# Editing a nanobody against a Larkinella META domain

The target is a META domain-containing protein from Larkinella.

Target sequence: MKLILTLVSAILFMAASCNRQSSSDSTIKPLSATNAAGAYKLVQPASNYEVTLLVTPDSANTEAQNRIAYQISGRSSVNQYFGAIIGTTASDQVQVSAIGSTKMAGPPEAMQFEAAYFKKLQAVKRYELTDSQLRLFVEGETPGVLVYEKEK

Starting nanobody, numbered sequentially along the chain: QVQLQESGGGLVQAGGSLRLSCTYSGQISSILIIGWFRQAPGKERETVATINLRGGWTQYADAVKGRFTISRDNAKDTVYLEMNSLKPEDTAVYYCASILRGSPRGDFSNWGQGTQVTVSS

Modelled complex:
């Protein structure tokens, strides 16, 4: 058992047992220079806030052969924010830059949500990309996932 | 380098309207966010409104919500602050400023010289 492995693998390894006949949304794609581009809304974690993410190719900064960069920008629960996502064509690893934001005050609970959201976003280490979703995985002492749904 | 220039300030009676312009030039593709700010005599500068030039999202201070509108015209490289239902408490020097790509801390920079708005009762 222990299959503590099994706990970890069960969450992730539906992959082997997934019904792949369904939609193209279940097909994981490696990053390319353009395929993550688009406008998204955060759907996990669920909240009462409309959190957005706009992903724009950063081809002007392509110096490394395997390095893929995207500029990101959006609105969280209170402030507007921006940064970059850097990944490679060779793996599912990504890095998110330091997140900058506007500095307006909001209700305490919205400010707490925003702080937690930026902390998670900056701690992202892996991605999964489908036709309709971008998923960013947070690793370390507070693991989690940010799931973004592509808009129309 | 980016430069911002405010215009459109003036004297107006309470209840009136004014439209401020923030014209930007230089490396304008580097601009992520434009903000309008104001500073009344003896007070700290405060944020009035911001606009994200990538996604179009806007944000307003509570004191101006419903009365002021921030917008952009990409053809003219200009961000506007349309101010309606003006009150004497809106009297201030109004500034625009930008957040640029590569400034991850979110500091506003490239402050314009300011334009005076005076609302008489």
């Amino acid at each position: 058992m222990k299959l503590i492995l099994t706990l970890v693998s069960a969450i992730l390894f539906m992959a082997a047992s997934c019904n792949r006949q369904s939609s193209s949304d279940s097909t994981i794609k490696p990053l390319s220079a353009t395929n993550a581009a688009g406008a998204y809304k955060l759907v996990q974690p669920a909240s009462n806030y409309e959190v957005t993410l706009l992903v724009t190719p950063d081809s002007a900064n392509t110096e490394a052969q395997n390095r893929i960069a995207y500029q990101i920008s959006g609105r969280s629960s209170v402030n507007q924010y921006f940064g970059a996502i850097i990944g490679t064509t060779a793996s599912d690893q990504v890095q998110v830059s330091a997140i900058g934001s506007t500095k307006m005050a909001g209700p305490p609970e919205a400010m707490q949500f925003e702080a937690a959201y930026f902390k998670k976003l900056q701690a992202v280490k892996r991605y999964e990309l489908t036709d309709s979703q971008l998923r960013l995985f947070v690793e370390g002492e507070t693991p989690g996932v940010l799931v973004y749904e592509k808009e129309k | 380098q980016v430069q911002l220039q405010e215009s459109g300030g003036g004297l107006v009676q309470a209840g009136g309207s004014l439209r401020l312009s923030c014209t930007y030039s230089g490396q304008i593709s580097s601009i992520l966010i434009i903000g309008w700010f104001r500073q009344a005599p003896g007070k700290e500068r405060e944020t009035v409104a911001t606009i994200n030039l990538r996604g179009g999202w806007t944000q307003y201070a509570d004191a101006v919500k419903g009365r002021f509108t921030i917008s952009r015209d990409n053809a003219k490289d200009t961000v506007y602050l349309e101010m309606n239902s003006l009150k004497p408490e809106d009297t201030a020097v109004y500034y625009c400023a930008s957040i640029l790509r590569g400034s991850p801390r979110g500091d506003f920079s490239n402050w314009g010289q300011g334009t005076q708005v005076t609302v008489s009762s």

Every structure and binding outcome here is a computational prediction, and none has been measured.

## CDR2 and CDR1 against the target's strands

The first step makes two edits in the nanobody's CDR2: N to T at position 52 and W to Y at position 57. N52 hydrogen-bonds to the target's Q80. W57 lies across the target's T52, L54, S73, G74 and R75, and its backbone also bonds to Q80.

The pair is predicted to destabilize the complex severely, so the starting design remains the template, the best design so far on which each step builds. The variant has no reliable pose. Threonine may be unable to reproduce asparagine's bonding, or tyrosine may fit the surface poorly, but the two effects cannot be separated here.

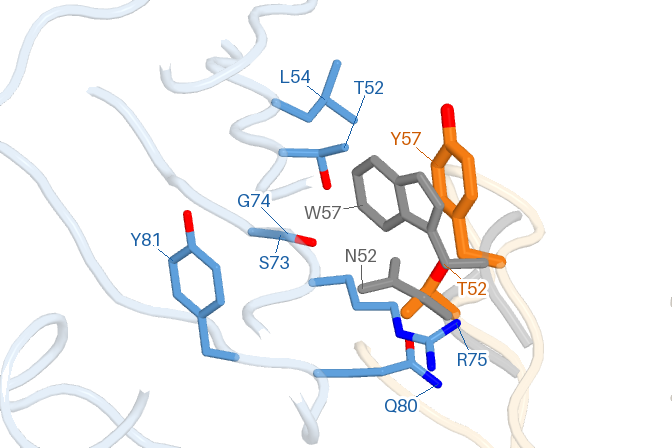
N to T at position 52 and W to Y at position 57, laid onto the earlier pose near target R75 and Q80, with old side chains gray, new ones orange and target residues blue. Here and below, any dashes link polar atoms that lie close in one sampled model; only those that persist from model to model count as bonds in the text.

In CDR1, I33 touches both the target's F82, on a strand, and its T102, in a loop. The edit is I to L at position 33.

This variant is predicted to bind far worse and is dropped. Its placement on the target is uncertain. Leucine is the same size as isoleucine but branches farther from the backbone, which suggests that shape matters here.

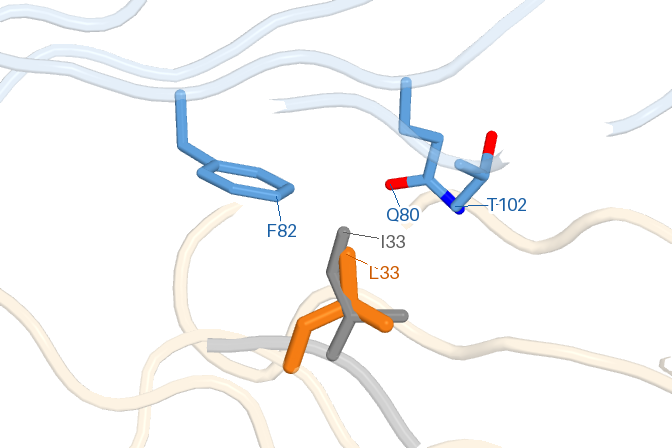
I to L at position 33, with target Q80, F82 and T102.

Next door, L32 rests against the aromatic ring of the target's F82. This step changes L to V at position 32.

The predicted effect is negative, and leucine stays. V32 still reaches F82, but the nanobody's N52 loses a hydrogen bond to Q80. The shorter side chain may let the binder settle differently, at a cost to CDR2.

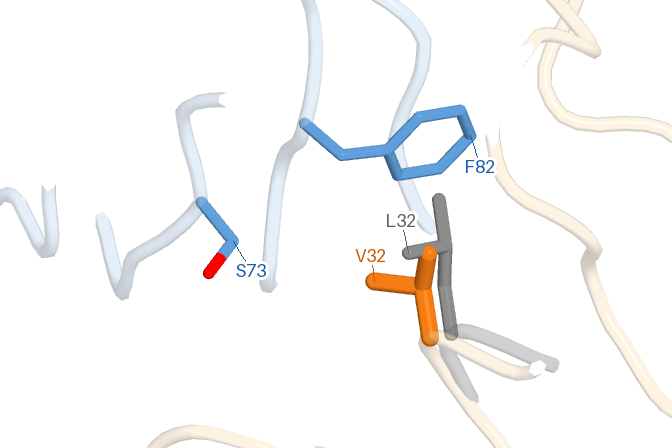
L to V at position 32, with target S73 and F82.

Now come L to T at position 32 and, in CDR3, S to L at position 103. Both original residues face the target's F82, L32 closely and S103 only glancingly.

The variant scores far below the template, and neither edit is kept. No dependable pose emerges. A small polar threonine is plausibly a poor partner for the ring, though the added bulk at 103 could also be responsible.

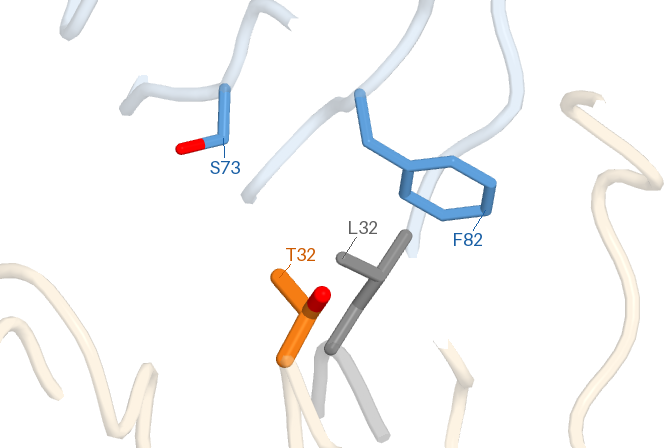
L to T at position 32, with target S73 and F82.

## The edges of CDR2 and the CDR3 loop

The next step pairs I to M at position 51 with G to S at position 55. These CDR2 residues are marginal to the interface: I51 grazes the target's Q80, and G55 its L54.

Together the edits are predicted to bind much worse, leaving the template unchanged. The complex cannot be modelled with confidence. Either residue might support the loop's shape, I51 by packing within the nanobody and G55 by allowing a tight turn.

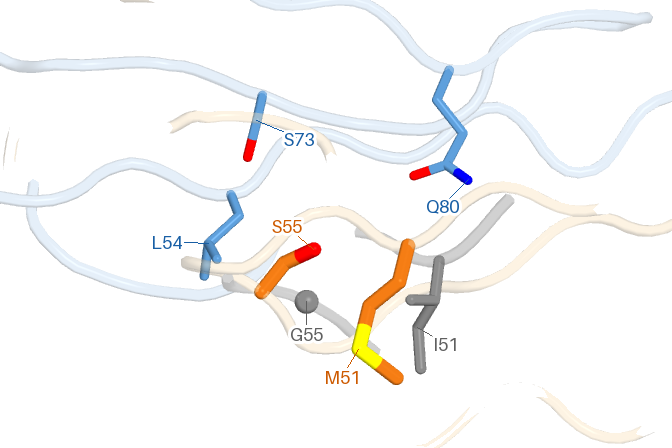
G to S at position 55 and I to M at position 51, with target L54, S73 and Q80.

G to Q at position 55 comes with P to F at position 104. G55 only brushes the target's L54, and P104, in CDR3, does the same with its A98.

The predicted effect is strongly negative, so both edits are set aside. Again the pose is unresolved. Glycine and proline have unusual backbone preferences, and replacing either could reshape a loop. Both substitutions at 55 have a partner edit, so glycine's importance is only suggested.

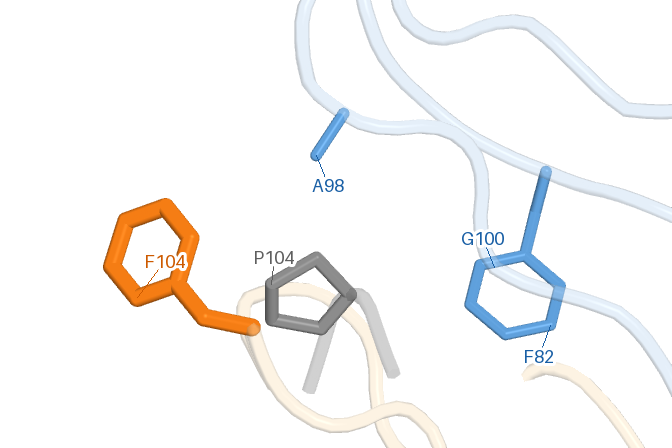
P to F at position 104, laid onto the earlier pose, with target F82, A98 and G100.

Further along CDR3, R105 uses its backbone to hydrogen-bond to the target's K103. The edit is R to M at position 105.

Methionine is predicted to destabilize the complex greatly and is not carried forward. There is no trustworthy pose to inspect. Since methionine could make the same backbone bond, the known contact does not explain the loss.

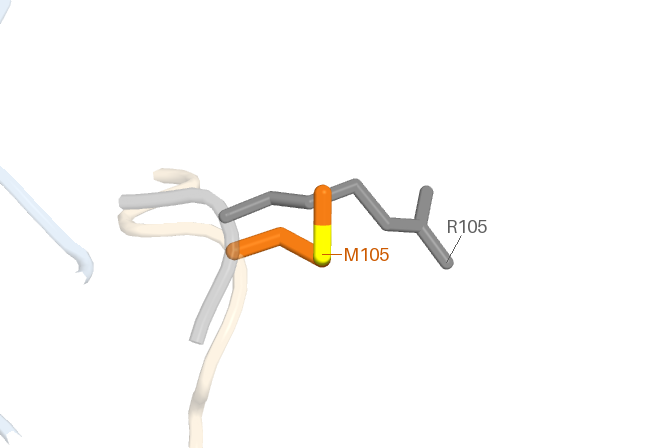
R to M at position 105, with no target residue close enough to be drawn.

Another CDR3 edit is D to E at position 107. D107 has no consistent contact with the target.

The variant scores below the template, which keeps its aspartate. The charge is unchanged, yet the pose becomes uncertain. Target contacts offer no explanation, though the shorter acid may help organize CDR3.

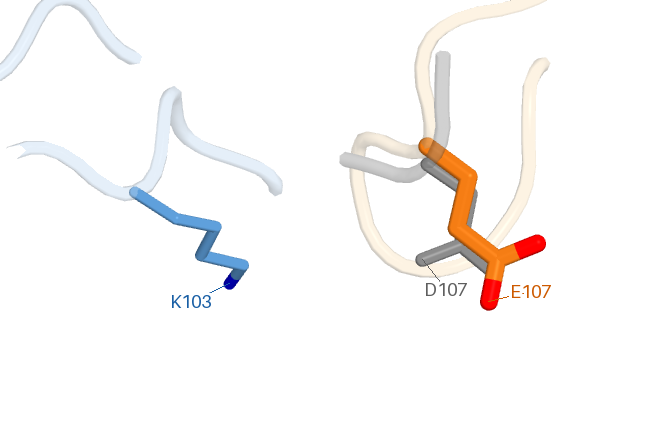
D to E at position 107, with target K103.

## The surface around target S73, Q80 and F82

This step combines L to I at position 32 with N to M at position 52. L32 leans on the target's F82, while N52 hydrogen-bonds to its Q80.

The pair is predicted to stabilize the complex, and the variant becomes the template. I32 keeps the F82 contact. M52 gives up the hydrogen bonding and instead lies against S73, G74 and Q80. Elsewhere, the nanobody's T58 loses its backbone bond to R75, and Q59 its bond to N79. Better nonpolar packing may outweigh these losses, although neither edit can take the credit alone.

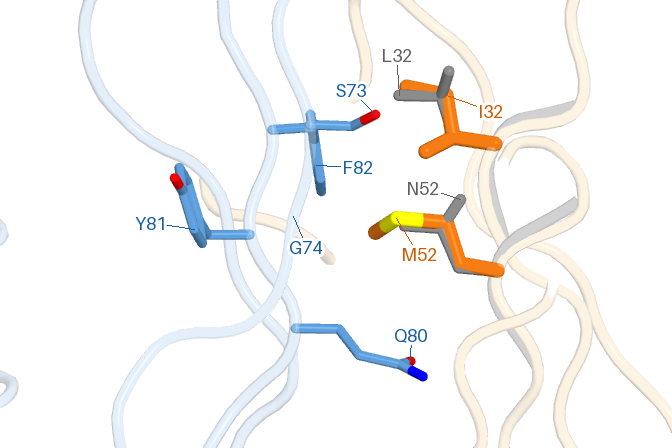
N to M at position 52 and L to I at position 32, with target S73, G74, Q80 and F82.

In the new template, W57's only steady contact is its backbone hydrogen bond to the target's Q80. The edit is W to M at position 57.

This design is predicted to bind better and takes over as the template. M57 preserves the backbone bond and adds contact with the target's G74 and R75. A flexible chain probably settles onto this strand more easily than a large rigid ring, at least with M52 nearby.

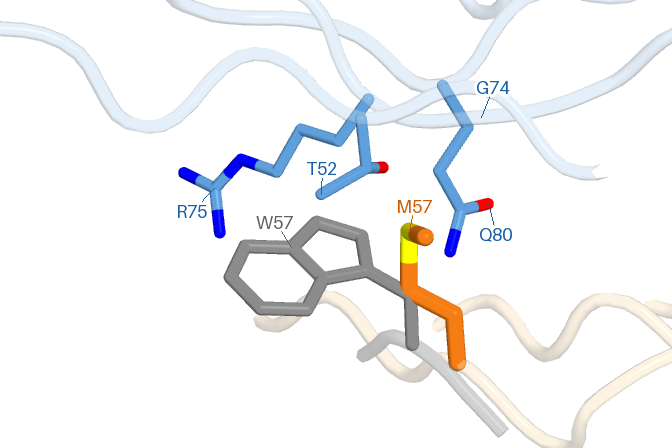
W to M at position 57, with target T52, G74, R75 and Q80.

Next are I to T at position 51 and S to D at position 103. I51 makes only light contact with the target's Q80, as S103 does with its F82.

The result scores far below the template and is discarded. T51 still skims Q80, while D103 has no regular partner. The nanobody's Q59 gains a bond to the backbone of V78, but R105 loses its bond to K103. The new charge may disturb CDR3, or threonine may weaken the packing beneath CDR2.

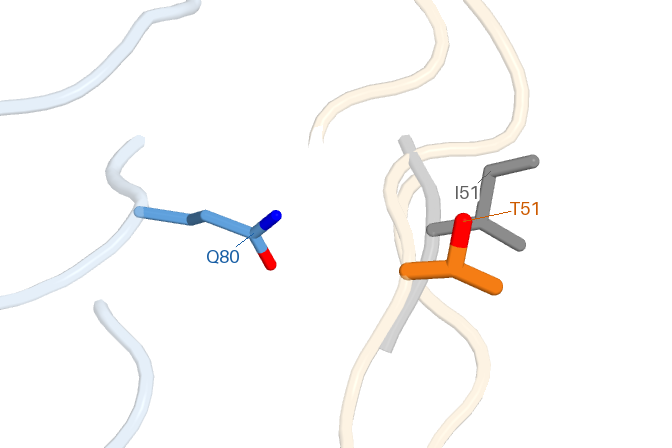
I to T at position 51, with target Q80.

The nanobody's R54, in CDR2, sits against the target's T56. This step changes R to K at position 54.

Predicted binding is essentially unchanged, so the template retains arginine. K54 makes only faint contact with the target's L54 and T56. Arginine's closer contact apparently contributes little.

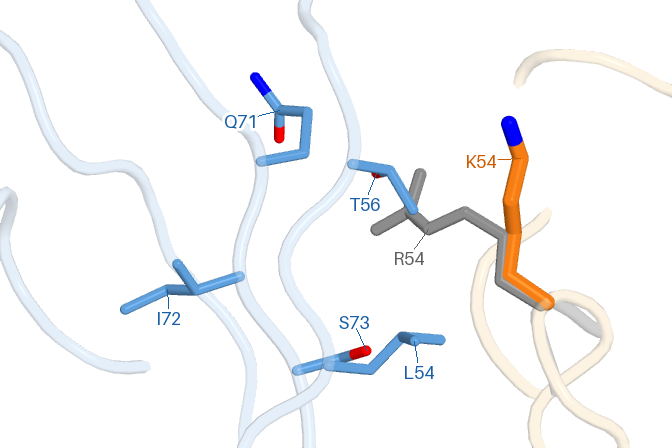
R to K at position 54, with target L54, T56, Q71 and S73.

I99, in CDR3, is another side chain pressed against the target's F82. The edit is I to L at position 99.

Leucine is predicted to bind worse, and isoleucine stays. L99 still meets F82, and the nanobody's R101 even gains a hydrogen bond to the target's Q71. The contacts alone do not account for the drop, but isoleucine's branching may suit the ring better.

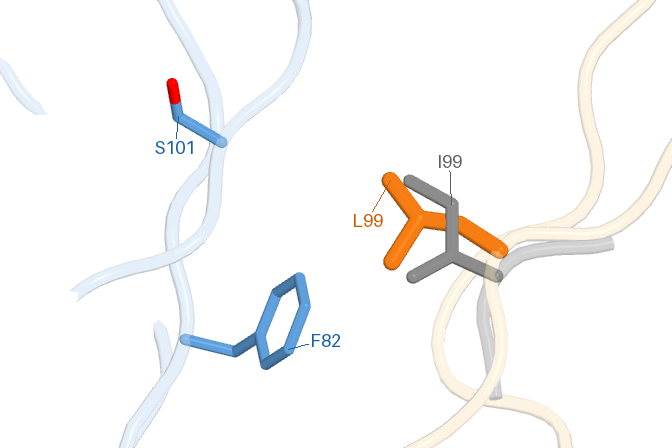
I to L at position 99, with target F82 and S101.

Back in CDR2, M52 covers the target's S73 and Q80. The edit is M to T at position 52.

The predicted effect is large and negative, so methionine remains. The nanobody's T52 loses S73 and hardly reaches Q80. Threonine seems to offer neither methionine's reach nor asparagine's hydrogen bonding, which could also contribute to the first step's outcome.

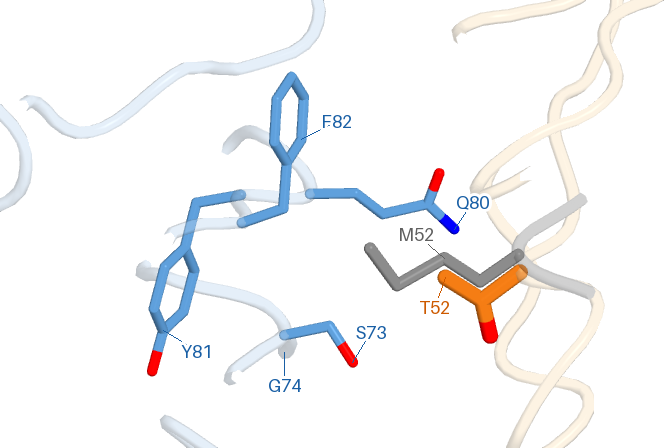
M to T at position 52, with target S73, G74, Q80 and F82.

## The three loops around the rim

Position 54 of the nanobody still holds the arginine that touches the target's T56. This step changes R to P at position 54.

Proline scores above the template and is carried forward. P54 only grazes the target's L54 and S73, while the nanobody's I33 regains a contact with T102 that had lapsed. Given lysine's neutral result, a long positive side chain looks dispensable. Proline may help by stiffening CDR2 in a suitable shape.

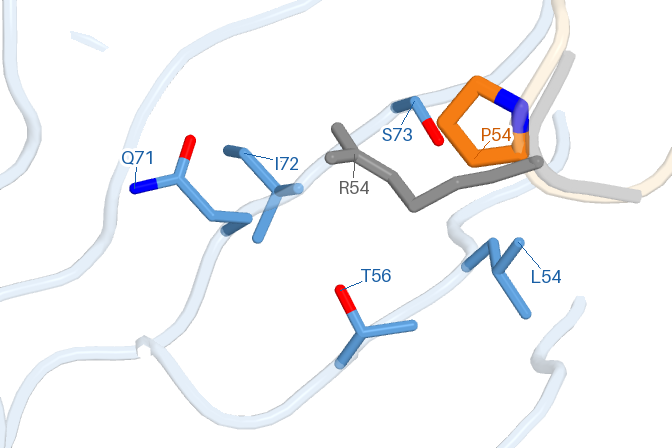
R to P at position 54, with target L54, T56, Q71 and S73.

In CDR1, I32 sits against the target's F82. The edit is I to Q at position 32.

Glutamine is predicted to destabilize the complex and is left behind. Q32 still touches F82, and the nanobody's R101 picks up contact with Q71, but I33 loses T102. Taken with the valine and threonine variants, this suggests the site prefers a nonpolar side chain about the size of leucine or isoleucine.

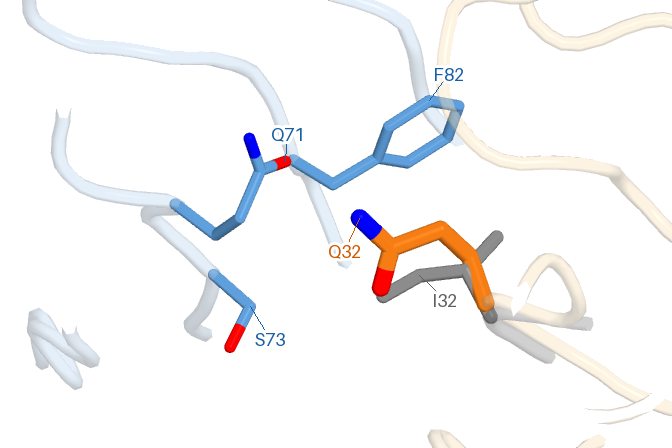
I to Q at position 32, with target Q71, S73 and F82.

In CDR3, G102 makes no lasting contact with the target. This step changes G to S at position 102.

The variant is predicted to bind better and becomes the template. S102 has no steady target partner either, so direct contacts do not explain the gain. Serine may narrow the range of shapes the loop can adopt.

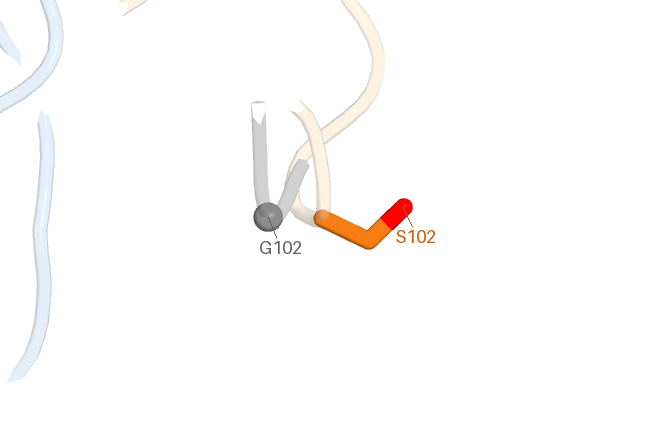
G to S at position 102, with no target residue close enough to be drawn.

## The whole interface

The best design overall carries I32, M52, P54, M57 and S102. It is predicted to bind far better than the starting nanobody, with a confidently modelled interface.

Final sequence: QVQLQESGGGLVQAGGSLRLSCTYSGQISSIIIIGWFRQAPGKERETVATIMLPGGMTQYADAVKGRFTISRDNAKDTVYLEMNSLKPEDTAVYYCASILRSSPRGDFSNWGQGTQVTVSS

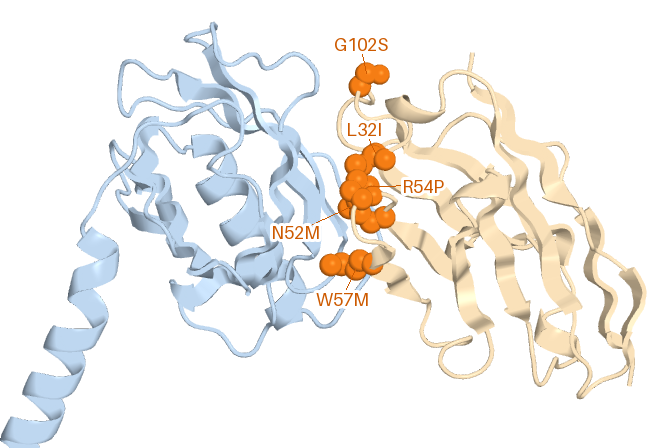
The final complex, with the target pale blue, the binder pale orange and side chains that differ from the start as orange spheres.

Around the target's F82, the predictions favor a nonpolar cluster of the binder's I32, I33 and I99. Shape matters: leucine scores worse at 99 and far worse at 33, as smaller or polar residues also score worse at 32. Along the target's S73, G74, R75 and Q80, they favor long, flexible methionines at binder positions 52 and 57, with Q80 hydrogen-bonded by T50, Q59 and the backbone of M57.

The target's loop from S101 to M104 supplies the other main surface. The binder's I33 and F108 meet T102, T47 and Q59 meet M104, and R105's backbone bonds to S101 and K103. Of these, only I33 and R105 are tested, and both are best retained.

At the margins, the predictions favor proline at binder position 54 and serine at 102, probably for loop shape. They argue against threonine at 52, methionine at 105 and glutamate at 107. I51, G55, S103 and P104 are safest left alone, though the evidence for each comes only from paired edits.